An aspartate lies beside a stretch of hydrophobic surface on the target, a DNA-binding MarR family transcriptional regulator from Paenibacillaceae. The site around it is mostly helical, and facing it is a minibinder of 84 residues. All structures and binding changes described here are computed predictions, with no measurement behind them.

The target sequence: MTDSSSYDLQRSVGFMLGTAYRKASALFQSRLKRFDITPEQWSILYQVDLADGLIQKEIAERAGKDRPTTTRILDHLERKELVARRTDKRDRRSFQVGITDKGRNLIRETLPIEIKSNEDVRSCMSEEEYETLMRLLIRIDHYTKDILERE

The starting binder: MTEEEKQLAALRIALAKSEKEFKDLVEKLYKEGKISKEDYENLMKLIDFRFGPLFEGGYSPESTKKTFEYIVKVMQSKIKKALQ

Structure prediction before any mutation:
Amino acid sequence: MTDSSSYDLQRSVGFMLGTAYRKASALFQSRLKRFDITPEQWSILYQVDLADGLIQKEIAERAGKDRPTTTRILDHLERKELVARRTDKRDRRSFQVGITDKGRNLIRETLPIEIKSNEDVRSCMSEEEYETLMRLLIRIDHYTKDILERE
Amino acid sequence: MTEEEKQLAALRIALAKSEKEFKDLVEKLYKEGKISKEDYENLMKLIDFRFGPLFEGGYSPESTKKTFEYIVKVMQSKIKKALQ
């Protein structure tokens, strides 16, 4: 570290995490251009494809997104006929989200693109570095959650 | 034969085995009356849809493996839902 004694916001944890995420997302987006879907929309569609019949709350939790954002994305996916909503018989105030044939085809065509995009980002580090990164990210998640709960 | 070719050959054997295992399970559940005829037909079509492209090739060993792992999760989820 050439300048470890001075504070630099651009090297803060929050800034670095945000920048890395945006660049990895932009890489995936560049490869999704012809499919007319964003990485954020794709991540929601992925969860719907993976476990059909989830309600919006469960989808939001799985995708790591807040409920308002999840609702806006699901509205968009439904307008594109990639997902369909139906009333949950056990709770009429919520609805189950199912994938359509069109949505299933989109995932089939784009999953290899996501896997390759992830492999390309991953290729800049060793297996050991990757495992360390995952541990550190999980630690940040748990610790900041703990801080938020105390406040 | 290259190391990549050996890896792909082993994966194709695992894919064929897994596809058969899912089909055998779905058929067994239907014969036991645990899933409807509609669920049986839909699950059989889904197995073909998900596994078919992997047999066609064109993927690296790593991409094939990761896609296979995803397919297994999807099939397990769909079978579980059909049993409910």

That aspartate is target Asp49. It forms a salt bridge with Arg50 on the binder's second helix and a hydrogen bond with Tyr70 on the third. The binder's second helix also lies against target Arg104, Asn105 and Arg108, while its third runs from target Glu119 to Leu50 and Asp52. Each candidate is made from, and compared with, the best design so far, called the template. Substitutions are always in the binder.

Changing serine 77 to asparagine is predicted to stabilize the complex. On the third helix, Ser77 makes a hydrogen bond to the backbone of target Leu50, and Asn77 keeps it. The longer amide may reach that backbone more comfortably, though the contacts alone do not explain the gain. Asn77 enters the template.

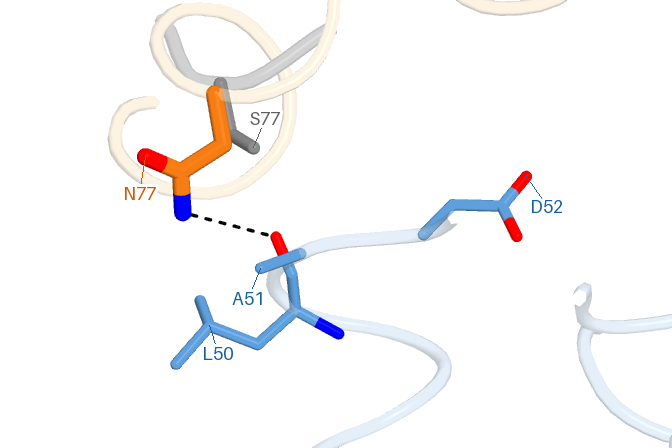
Serine 77 to asparagine, with the old side chain in gray, the new one in orange, and target Leu50, Ala51 and Asp52 in blue. Each close-up shows one of several predicted models, with close polar atoms joined by dashes; a bond that most other predictions lack is treated as absent in the text.

Pairing arginine 50 to glutamate with tyrosine 59 to phenylalanine gives a large predicted loss. In the template, Arg50 bridges to target Asp49, and the loop residue Tyr59 rests on target Pro112. The candidate cannot be placed reliably, so its contacts are unknown. Setting one carboxylate against another is a plausible cause, but its effect cannot be separated from the removal of the tyrosine hydroxyl.

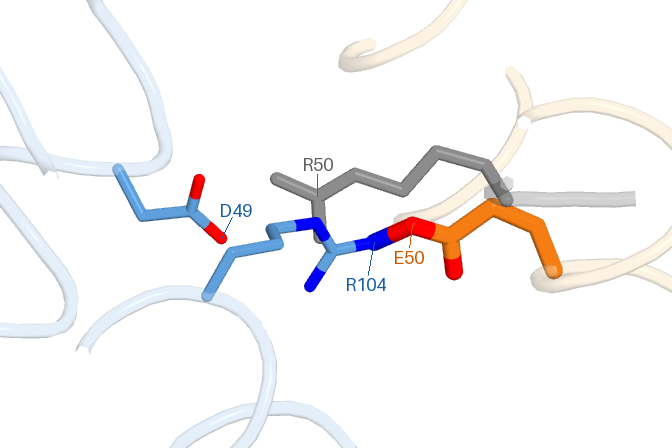
Arginine 50 to glutamate, beside target Asp49 and Arg104.

With threonine 67 to serine, predicted affinity falls. Thr67, on the third helix, only grazes target Leu111 and Ile115, and serine remains in similarly light contact with these and Pro112. So small a difference explains little, although the missing methyl group may help fill space beside this hydrophobic surface. The template keeps Thr67.

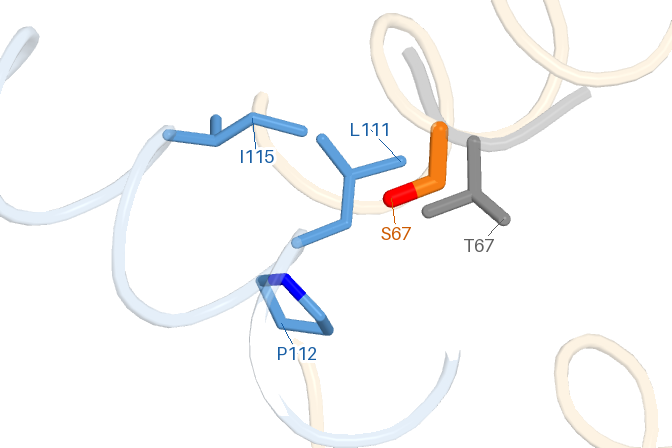
Threonine 67 to serine, near target Leu111, Pro112 and Ile115.

The substitution of lysine 81 to alanine is predicted to be harmless, leaving binding about the same. Near the end of the third helix, Lys81 brushes target Asp52, Gly53 and Gln96, whereas alanine makes no lasting contact. These peripheral touches appear to contribute little, and the template is unchanged.

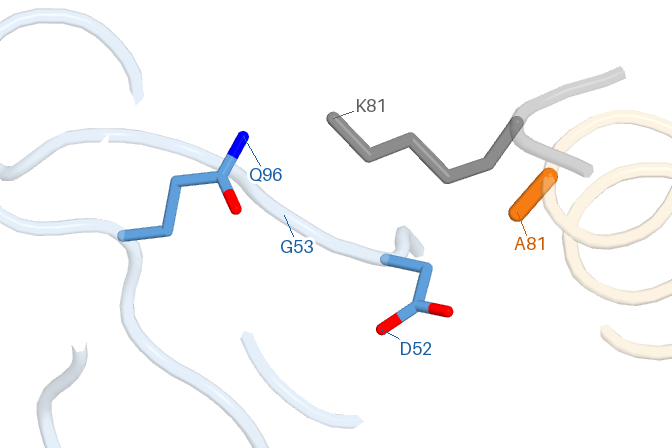
Lysine 81 to alanine, with target Asp52, Gly53 and Gln96.

A candidate carrying leucine 46 to tyrosine and asparagine 77 to aspartate is a far poorer predicted binder. Leu46, on the second helix, just reaches target Arg104, and Asn77 bonds to the backbone of target Leu50. No dependable arrangement emerges for the new pair. Aspartate lacks the amide's hydrogen-bond donor and could be repelled by nearby target Asp52, while tyrosine adds bulk. Either or both may be responsible.

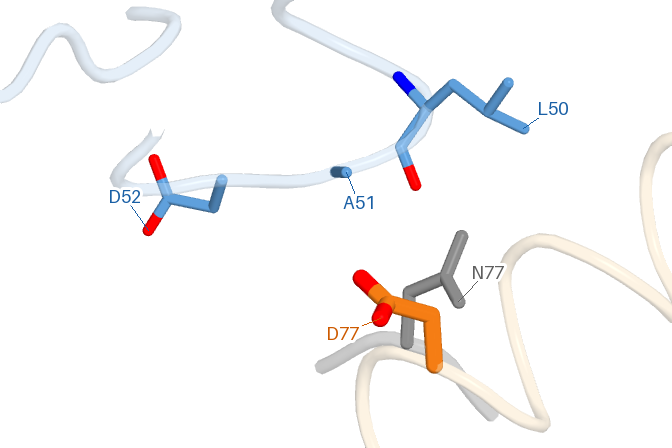
Asparagine 77 to aspartate, next to target Leu50, Ala51 and Asp52.

Changing tyrosine 70 to glutamate is predicted to destabilize the complex greatly. The Tyr70 ring nestles among target Tyr46, Leu50, Ile107 and Leu111, with its hydroxyl bonded to Asp49. The candidate's position on the target is uncertain, but glutamate would presumably give up the ring's packing and bring a negative charge into a greasy pocket beside an acid.

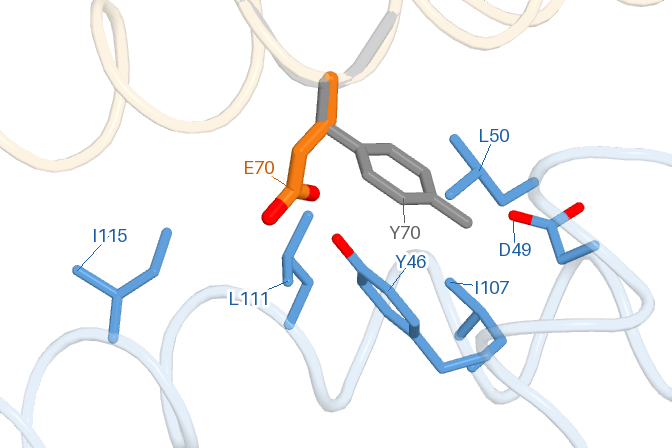
Tyrosine 70 to glutamate, overlaid on the template's pose among target Tyr46, Asp49, Leu50, Ile107 and Leu111.

Predicted affinity falls sharply on changing arginine 50 to histidine. Arginine reaches target Asp49 with a long, positively charged side chain, despite the like charge of target Arg104 close by. Histidine is shorter and mostly neutral, so it probably cannot sustain that salt bridge. The model offers no trustworthy structure to check this against.

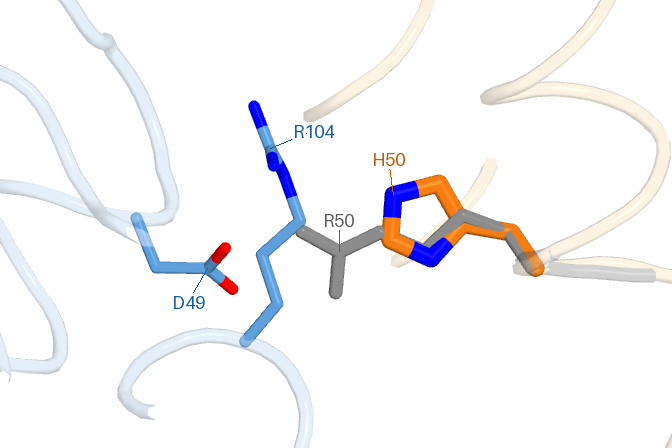
Arginine 50 to histidine, superimposed on the template's pose by target Asp49 and Arg104.

Together, arginine 50 to tyrosine and glycine 52 to alanine are predicted to be very harmful. Tyrosine has no positive charge to offer target Asp49. Gly52, also on the second helix, has no persistent contact with the target, so a methyl group there might act through the binder's own shape. How this candidate docks is unresolved, as is each substitution's share of the loss.

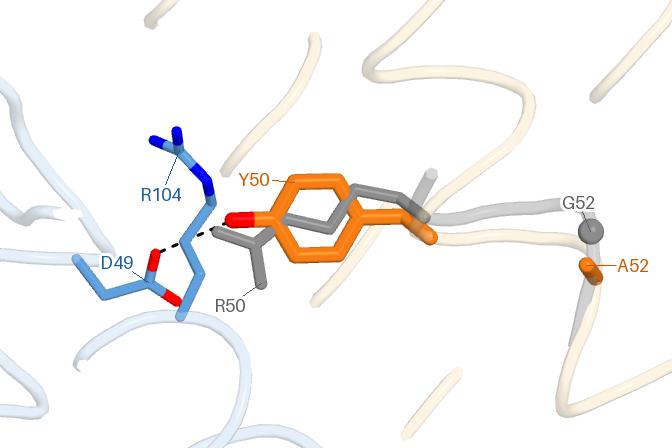
Arginine 50 to tyrosine and glycine 52 to alanine, with target Asp49 and Arg104.

Taking arginine 50 to glycine brings a large predicted loss. The side chain that pairs with target Asp49 is gone, and the binder finds no well-defined placement. Glycine may also loosen the helix, but the missing salt bridge is the simpler inference, since it covers glutamate, histidine and tyrosine too.

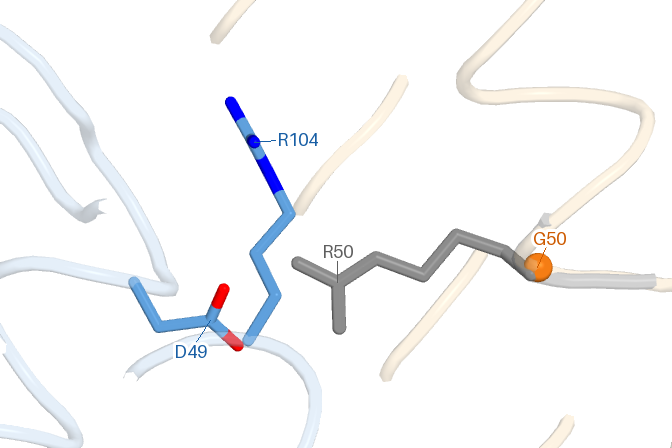
Arginine 50 to glycine, laid onto the template's pose near target Asp49 and Arg104.

The candidate with asparagine 77 to valine is a poorer predicted binder. Valine's side chain cannot make the hydrogen bond that Asn77 makes to the backbone of target Leu50, and its branched shape is not ideal in a helix. The docking is doubtful, but a need for a donor here would fit serine, asparagine, aspartate and valine alike.

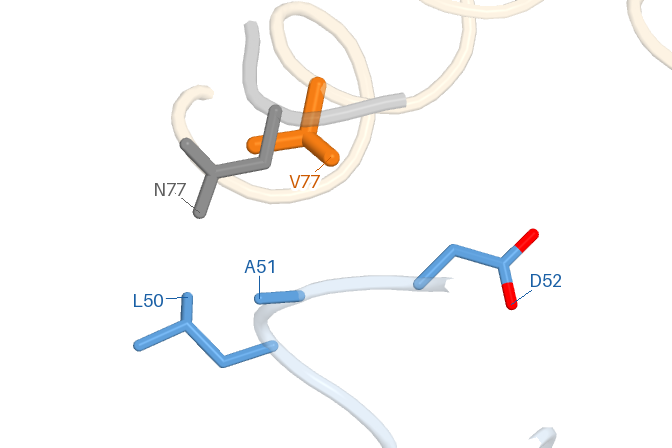
Asparagine 77 to valine, alongside target Leu50, Ala51 and Asp52.

Combining arginine 50 to valine with lysine 81 to arginine is predicted to destabilize the complex severely. Valine cannot form the salt bridge to target Asp49, while arginine preserves the charge at a position that only skims target Asp52, Gly53 and Gln96. Earlier candidates make position 50 the likelier cause, though neither substitution is tested alone and the new contacts cannot be read reliably.

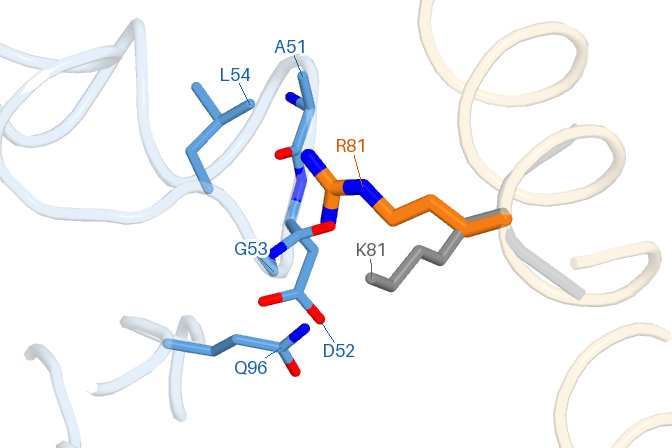
Lysine 81 to arginine, overlaid on the template's pose beside target Asp52, Gly53 and Gln96.

Changing tyrosine 70 to histidine is predicted to be harmful. The smaller, more polar ring probably struggles both to fill the pocket formed by target Tyr46, Leu50, Ile107 and Leu111 and to reach Asp49. The loss is milder than with glutamate, which suggests that a neutral ring retains some value, although this candidate's placement is also uncertain.

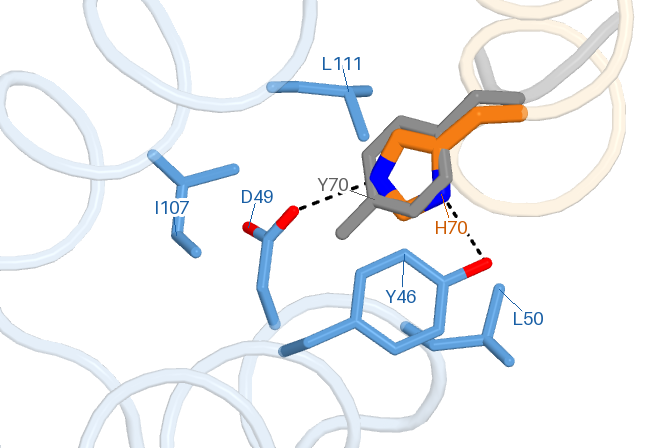
Tyrosine 70 to histidine, amid target Tyr46, Asp49, Leu50, Ile107 and Leu111.

For phenylalanine 49 to methionine, predicted affinity falls steeply. On the binder's second helix, Phe49 lies against target Arg104, Asn105 and Arg108. A flat aromatic face suits arginine, whose carbon chain and charged group can both rest on it. Methionine yields no convincing complex, suggesting that a flexible hydrophobic chain is not enough. The template still differs from the start only by Asn77.

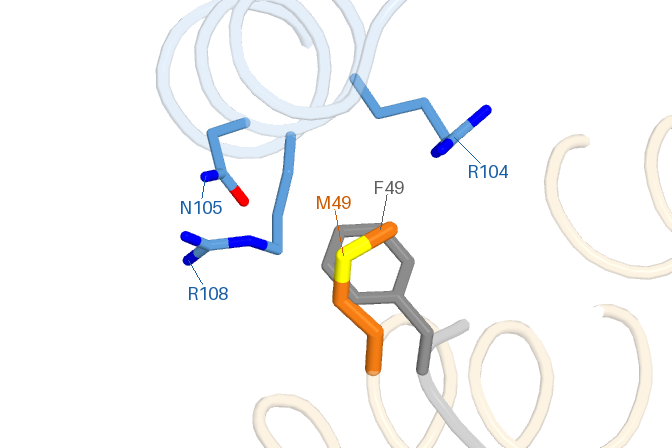
Phenylalanine 49 to methionine, facing target Arg104, Asn105 and Arg108.

Taking serine 63 to isoleucine brings a large predicted gain. Ser63, early in the third helix, hardly meets target Pro112, whereas isoleucine presses against Pro112, Ile115 and Lys116. The proline ring, the isoleucine and the lysine's carbon chain offer nonpolar surface, and covering it probably accounts for the improvement. Ile63 is carried forward.

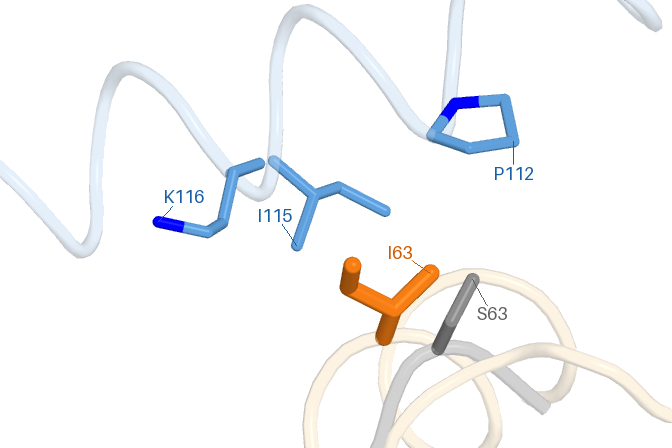
Serine 63 to isoleucine, with target Pro112, Ile115 and Lys116.

A candidate with phenylalanine 49 to tryptophan and valine 74 to isoleucine is a poorer predicted binder. Both larger residues keep their partners: Trp49 lies on target Arg104, Asn105 and Arg108, and Ile74, on the third helix, on target Leu50. Elsewhere, binder Ile63 loses touch with target Lys116. The added bulk may shift how the binder sits, but neither substitution can be singled out, and neither is kept.

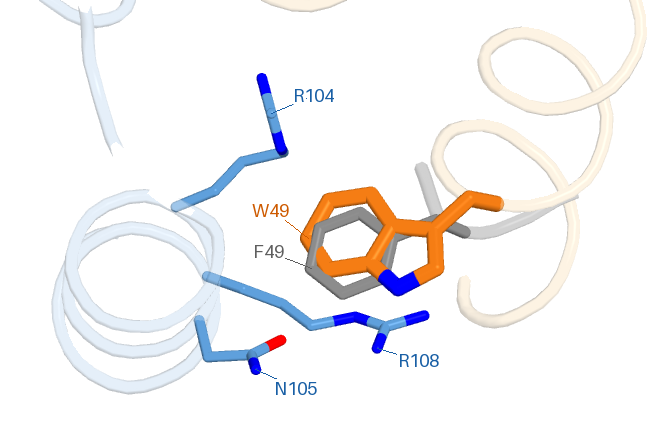
Phenylalanine 49 to tryptophan, against target Arg104, Asn105 and Arg108.

The substitution of leucine 46 to glutamate is predicted to be helpful. Leucine's glancing contact with target Arg104 becomes a salt bridge, plausibly welcome where binder Arg50 adds positive charge nearby. Arg50 stops packing against Arg104, and binder Lys78 loses both its salt bridge to target Asp52 and its unfavorable closeness to Arg104. The balance appears to favor the new pairing, and Glu46 joins the template.

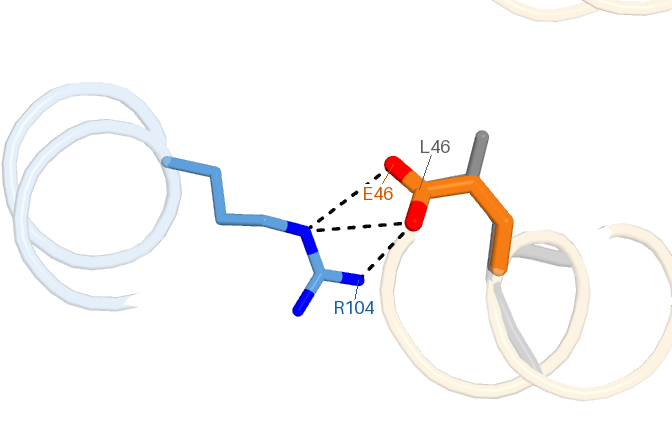
Leucine 46 to glutamate, beside target Arg104.

With glutamate 62 to methionine and lysine 78 to arginine, both on the third helix, predicted affinity rises. Glu62 sits against the like charge of target Glu119, while neutral methionine packs against both Glu119 and Ile115. Lys78 makes only faint contact with target Asp52. Arginine rests on that residue and adds a salt bridge to target Asp49 and a hydrogen bond to its backbone, at the price of approaching target Arg104. Both changes look chemically reasonable, but their contributions are not separated, and they are kept together.

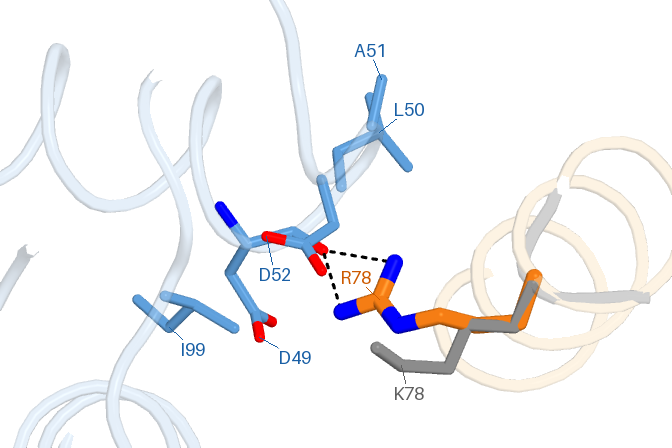
Lysine 78 to arginine, near target Asp49, Leu50, Asp52 and Ile99.

This candidate is the best of the series and a far better predicted binder than the start, with a confidently modelled interface. It carries Glu46, Met62, Ile63, Asn77 and Arg78, and its unchanged Lys81 forms a salt bridge with target Asp52.

Its sequence: MTEEEKQLAALRIALAKSEKEFKDLVEKLYKEGKISKEDYENLMKEIDFRFGPLFEGGYSPMITKKTFEYIVKVMQNRIKKALQ

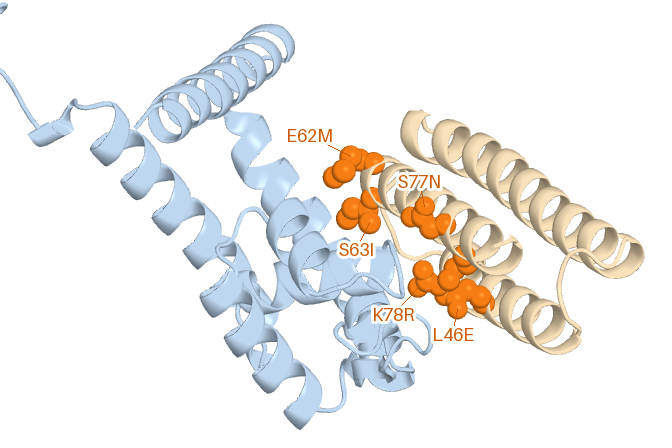
The whole final complex, with the target in pale blue, the binder in pale orange and the side chains that differ from the start as orange spheres.

The predictions favor a binder built on Phe49, Arg50 and Tyr70: an aromatic ring against target Arg104 and Arg108, a long positive side chain for target Asp49, and a tyrosine that fills the neighboring hydrophobic pocket while bonding to that same aspartate. Around this core, they favor a hydrophobic side chain such as isoleucine at binder position 63, over target Pro112, which gives the largest predicted gain of any single step. They also favor an acid at position 46 for target Arg104 and a hydrogen-bond donor at 77 for the backbone of target Leu50, with asparagine ahead of serine. Methionine at 62 and arginine at 78 are supported as a pair, while position 81 tolerates alanine.

The same predictions argue against removing the positive charge at binder position 50, giving up the ring at 49, putting a smaller polar or charged residue at 70, losing the donor at 77, or trimming Thr67 to serine. Enlarging positions 49 and 74 together is also disfavored, so extra bulk seems best spent on nonpolar target surface that the binder does not yet cover.